Mutations in a minibinder designed against a Rhodovulum uracil DNA glycosylase superfamily protein

Target, a uracil DNA glycosylase superfamily protein from Rhodovulum: MTTALSDAPRVIPRIAPYHSGPYRLGAILQDPGTIHGSGCNAQKTGEIGVLNGDPTANLCRQALEANGIPLSAYLPMNAIPWYDAPASRPARLLKQGAAHNRRLILEAGVDLVLLLGRQAWTSARYLDLPDRIEIRRLPHPGRLGLVNYRENGTILGASEARKRLIAGFALR

Starting binder, 79 residues: MKTPEEEFDELFDSLDDMSNSQAKKEGREFKKKNPDFKFDKKAALASAKEMLAKGDSDNFDPESKELLKKMDKFLNALE

Predicted complex (target, then binder):
């Protein structure tokens, strides 16, 4: 086997260079993917960014465009920042991801953080962000996330979920 | 410890990675664990069909039809 598991480095995809700052908002999704490839396209490119070509990235790009937000102003993140997170998502792992993302958020100087989908919403209890930073809970931008999006237990419908998501990117 | 709603959303989000038989199995197992869980299958399938019918180049591909089959297998197993 390789080095001891407690010492193995975690692999975190790079933020794509077109998300260069100065940042105005950040978004937290789920994770960069597994060997099964179910998340954003970061597993294949080694980068997270809205030009990765997958439907999740494409809708985030559309939301930025609809709100007049340049790509440089957007900070993409995942609730579990590194590859190959266990499916169970124990609280300790979510806390570690939140600590990592908290540092990014504070260093970036954003005043708005979007939580995209229920796994990202769960991370909110560990982020411990200053009150000046607004947090918005929004649908996950993937097709299954839009279809599955519920308010008060009621399926909203993908068209309405998409509208909620796009409107949620507004800087004010 | 995950709530049934958290577990459901994780399974639903994972349907892309499943075969039709895996989706059916996961639906049966979720129902067995969570017999009182309610989910509006008709509303979800209608929403998915609407999204596919509107198909812009960003959201349409041949795999989208297979995704509907996986959703159908998973959701039918919950009933």

All structures and binding effects described here are computed predictions, not measurements.

1. The first variant combines E5D, L15I and D17S in the binder's first helix. E5 forms salt bridges with target R118 and R150, L15 grazes target L144, and D17 rests against target H36. The variant ranks far worse than the starting design, which remains the running best. No reliable binding pose emerges, so contacts cannot show which mutation is responsible.

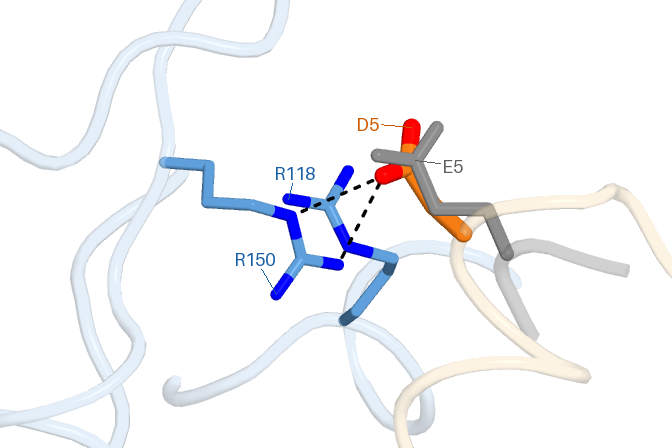
E5D beside target R118 and R150, with the old side chain gray, the new one orange and target residues blue. Throughout, dashed lines are the polar contacts of just the one model drawn; the discussion ignores those that don't recur across predictions.

2. F39H alters a binder loop residue lying against target R150 and I155, while E50T alters a third-helix residue at the edge of target S159. The pair scores far below the running best and has no dependable pose. The smaller, more polar histidine may cover that patch poorly, although threonine could also contribute.

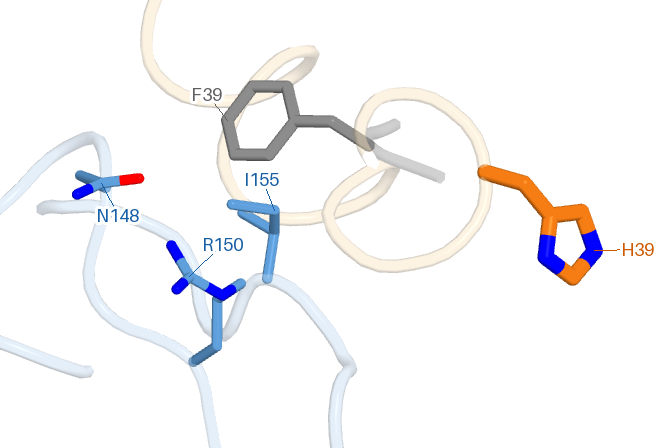
F39H near target N148, R150 and I155, with the variant overlaid on the earlier design's pose.

3. D9E and S47K come next. Binder D9 pairs with target R118 and R150 and hydrogen-bonds to N148; binder S47 sits against target G157 and bonds to the backbone of A158. The variant ranks far worse, and its placement is uncertain. Both replacements are longer, which could upset closely spaced polar contacts even though glutamate keeps the charge.

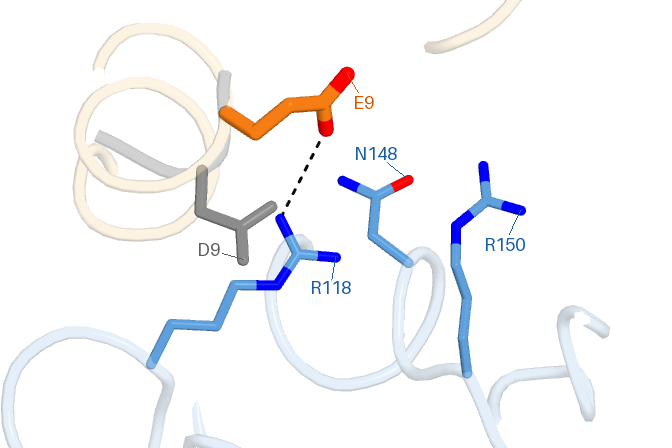
D9E with target R118, N148 and R150.

4. E5I and D9N neutralize both binder acids that pair with target R118 and R150. This variant falls far below the running best, with no credible pose. Neither new residue can form a salt bridge, so leaving the arginines without partners is a plausible cause, though the two effects are not separated.

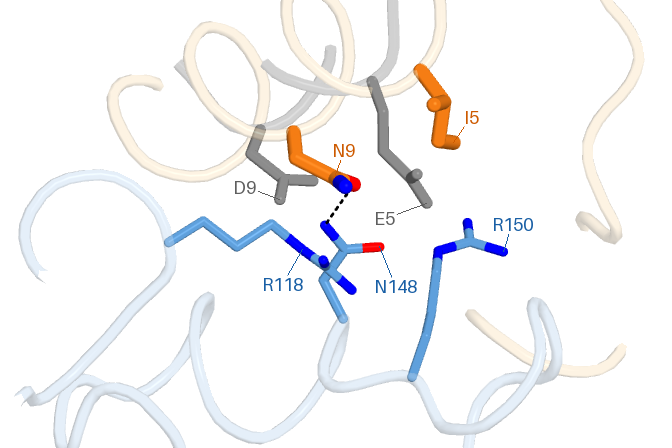
D9N and E5I with target R118, N148 and R150.

5. K2L, E5R and F39W replace a lysine bonded to the backbone of target S88, an acid paired with target R118 and R150, and the ring against target R150 and I155. The result ranks far worse and cannot be placed confidently. A lost hydrogen bond, a reversed charge and a larger ring arrive together, leaving the cause unresolved.

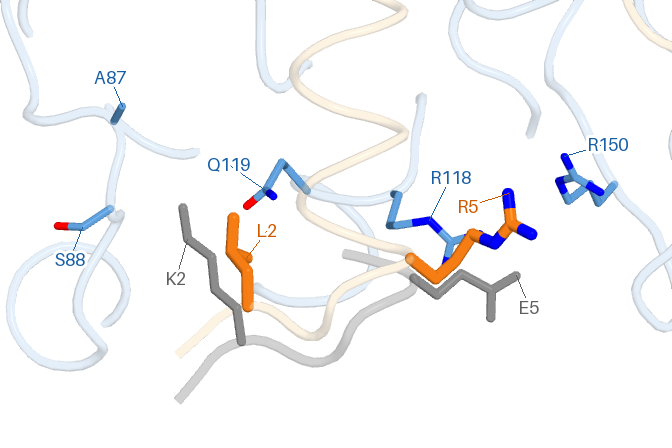
K2L and E5R with target A87, S88, R118, Q119 and R150.

6. D17N removes the charge next to target H36, and E50Y introduces a ring where glutamate just reaches target S159. The variant scores far below the running best, without a trustworthy pose. Both positions have now changed in two poorly ranked variants, but never alone, and their modest original contacts do not explain the drop.

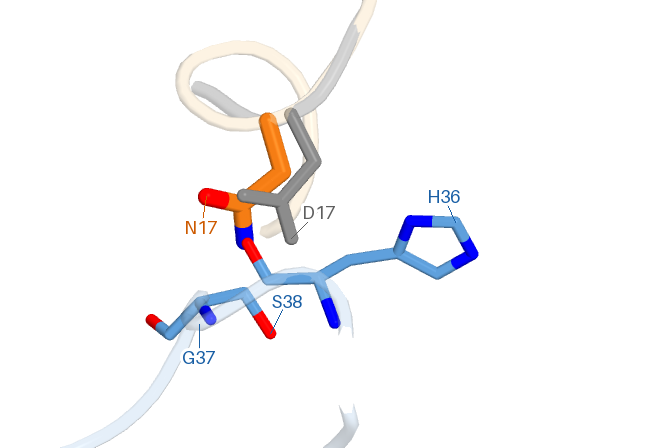
D17N near target H36, G37 and S38, with the variant overlaid on the earlier design's pose.

7. F8A is paired with L15I. Binder F8 only brushes target N148 and R150, as L15 does target L144. The pair ranks far worse and yields no reliable pose. Such light contacts explain little; losing a large ring or adding a β-branched residue might instead disturb the binder's own helical packing.

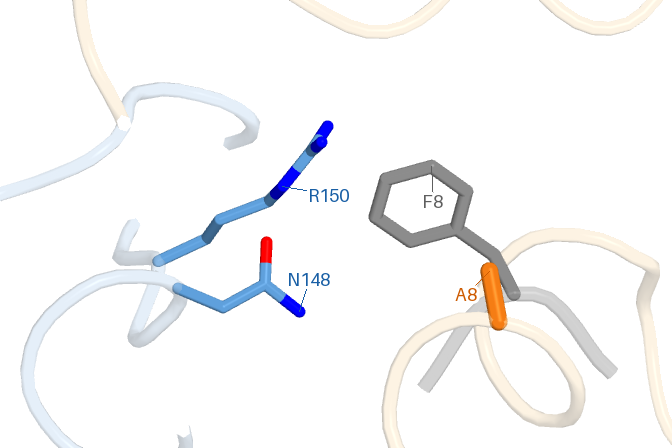
F8A beside target N148 and R150.

8. S47E and A48V enlarge neighbors in the binder's third helix, where S47 meets target G157 and the A158 backbone and A48 touches target V147. The variant scores far below the running best, still the starting design, and its pose is uncertain. This helix may lie too close to the target to accept the added bulk.

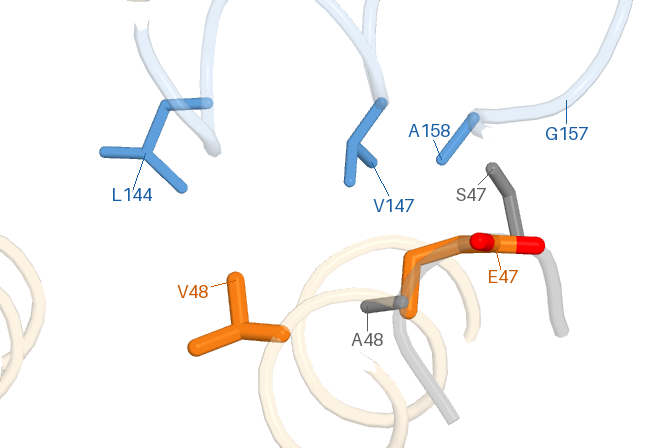
S47E and A48V with target L144, V147, G157 and A158.

9. D13E lengthens an acid hydrogen-bonded to target Q30, and A44T enlarges a residue in marginal contact with target V147 and I155. The variant ranks far better and becomes the running best, carrying both mutations forward. E13 now lies against target G145 and bonds to N148, while T44 remains peripheral. Binder D16, E50 and M51 gain contacts with target L144, S159 and V147, respectively, as a few others lapse, including F39 with target I155. Glutamate's longer reach may reseat the binder, though a contribution from T44 cannot be excluded.

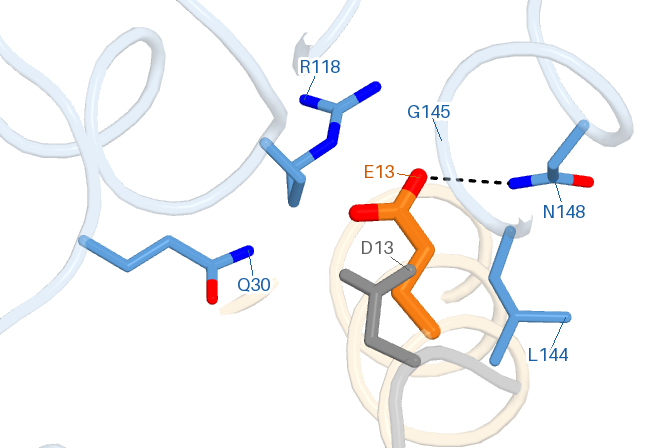
D13E with target Q30, R118, L144, G145 and N148.

10. D16E and L67A act on the same patch: binder D16 forms a salt bridge with target R143 and touches L144, and L67, in the fourth helix, contacts both. The pair scores above the running best and is kept. E16 retains the bridge and lies along R143, whereas A67 hardly reaches either target residue. Binder E10 also gains contacts with target R118, Q119 and T122. The smaller alanine may let the helices settle differently, but neither mutation is isolated.

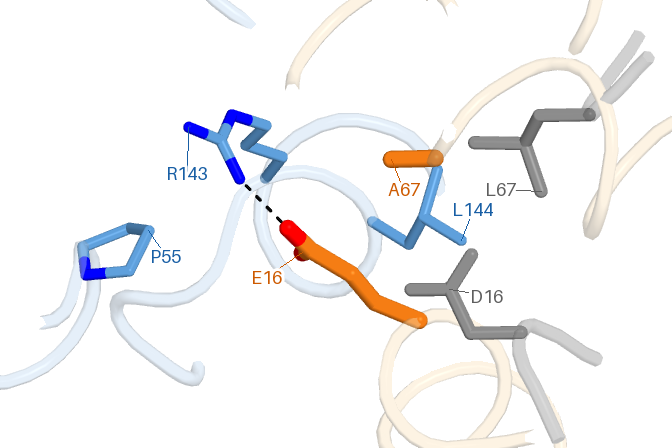
D16E and L67A with target P55, R143 and L144.

11. E10I, M51L and K54M are applied together. Binder E10 lies against target R118 and Q119 and bonds to T122; M51 contacts target R143, V147 and A158; K54 bonds to target S159. The variant ranks better, and all three mutations enter the running best. I10 keeps its contacts with R118 and Q119 but loses the hydrogen bond, L51 retains R143 and V147, and M54 spreads across A158, S159 and R162. Nonpolar side chains may suit the carbon-rich parts of these target residues better than charges do, although the gain cannot be apportioned.

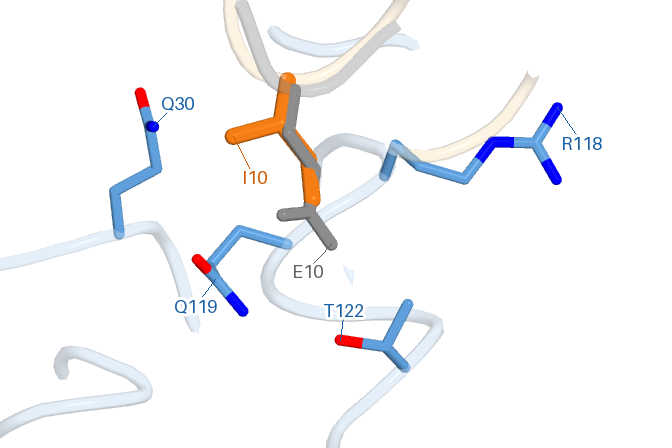
E10I with target Q30, R118, Q119 and T122.

12. K2H and E5R replace a lysine now bonded to the backbone of target R89 and an acid now bridging only to target R150. The variant ranks about level with the running best and is not adopted. H2 rests against target R89 and T122, and R5 stays against R150 despite their like charges. The salt bridge at position 5 thus appears dispensable in this design, unless H2 compensates.

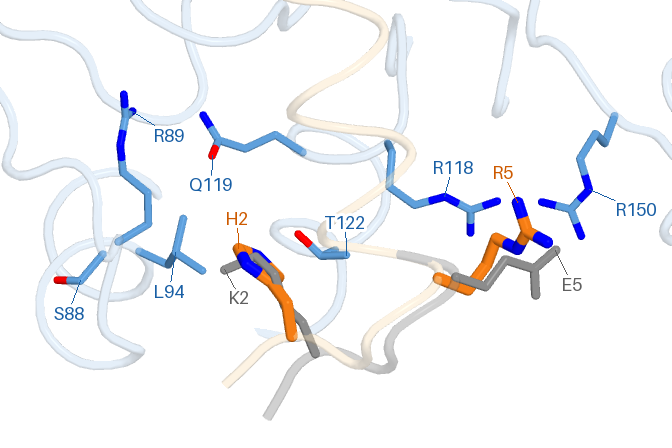
K2H and E5R with target S88, R89, R118, T122 and R150.

13. E26K reverses a second-helix charge that has no persistent target contact, and S64V removes a hydroxyl bonded to target R143. The pair scores about the same, leaving the running best in place. K26 just reaches target A87, V64 only grazes R143, and binder E6 gains a salt bridge with target R125. The serine's bond may matter little, or its loss may be offset.

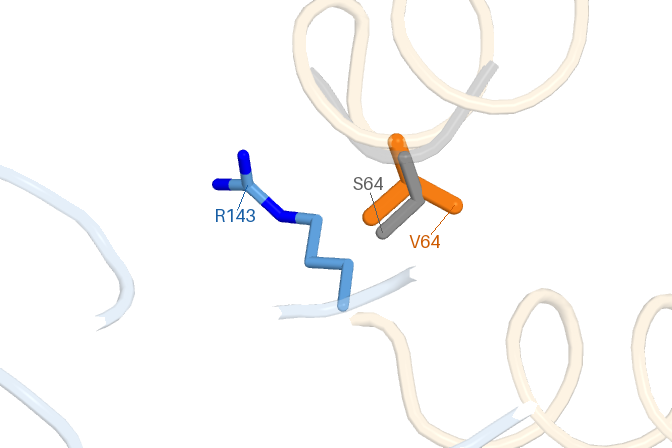
S64V beside target R143.

14. F12W enlarges the ring lying on target L144, V147 and N148. S47I replaces a serine that now bonds to the backbones of target V147 and A158 and touches G157. The variant ranks far worse and is dropped. W12 bonds to the L144 backbone but leaves V147, while I47 keeps only a nonpolar contact with V147. Binder E16 gains backbone bonds to target R143 and L144, but E5 and E6 lose target R150 and R118, respectively. The extra bulk probably shifts the binder, and isoleucine cannot supply serine's hydrogen bonds.

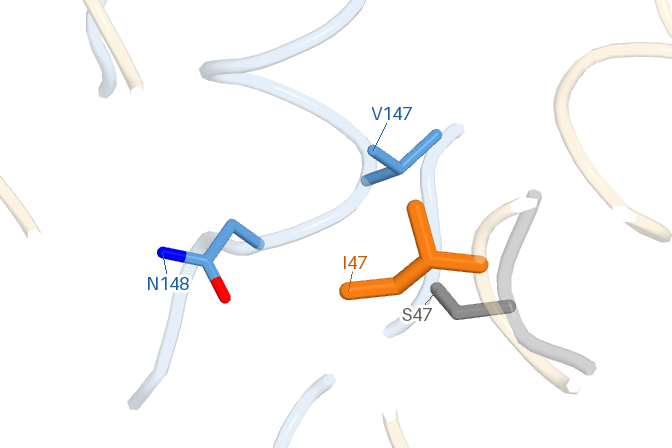
S47I near target V147 and N148, with the old binder overlaid on the new pose.

15. K2H again replaces the lysine bonded to the target R89 backbone, this time with E16D, which shortens the acid paired with target R143. The variant scores on a par with the running best and is not retained. H2 touches target T122, D16 keeps the salt bridge with less packing, and binder E6 pairs with target R125. Either acid seems adequate at position 16, hinting that L67A mattered more in variant 10.

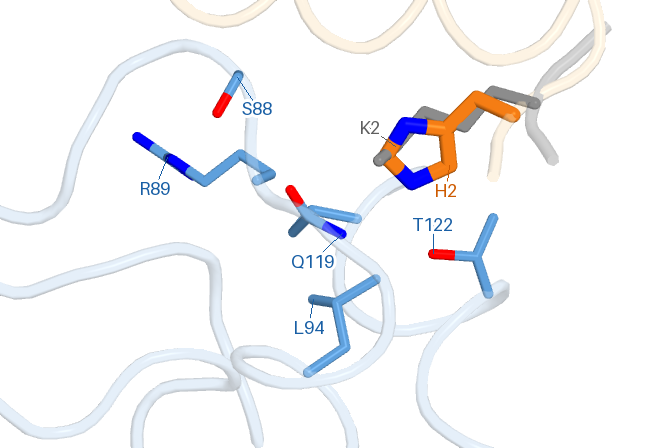
K2H with target S88, R89, L94, Q119 and T122.

The best design overall is variant 11, carrying E10I, D13E, D16E, A44T, M51L, K54M and L67A. It ranks far better than the start, and its interface is predicted with confidence.

Final sequence: MKTPEEEFDILFESLEDMSNSQAKKEGREFKKKNPDFKFDKKATLASAKELLAMGDSDNFDPESKEALKKMDKFLNALE

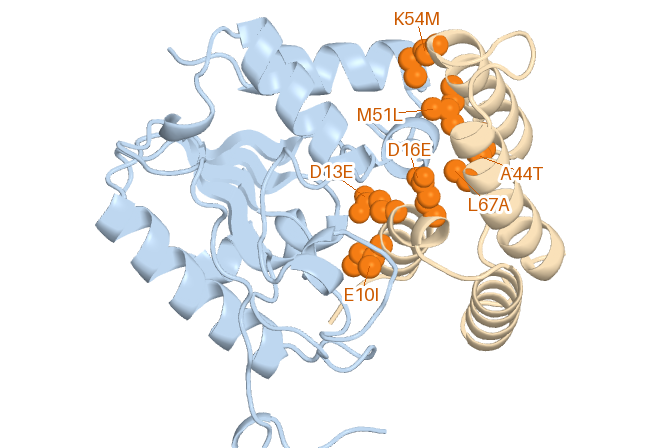
The final complex, with the target pale blue, the binder pale orange and side chains that differ from the start shown as orange spheres.

The predictions favor a binder that pairs acids with the target's arginines and covers target L144 and V147 with nonpolar side chains. In the first helix, D9 bridges target R118 and R150, I10 lies along R118 and Q119, and F12 covers L144, V147 and N148. Glutamate is favored at position 13, where it finally sits against target G117, R118 and H140, and either acid at 16 can pair with target R143. In the third helix, a small S47 bonds to the target backbone, while nonpolar L51 covers target R143 and V147 and M54 reaches A158, S159 and R162. A small residue suffices at 67, and positions 2, 5 and 64 appear more permissive in the improved design.

The predictions argue against enlarging S47 or F12 and against lengthening or neutralizing D9. L15I and replacements of F8, D17, F39, A48 and E50 also occur only in far worse variants. Every mutation is tested in combination, so these preferences remain inferences.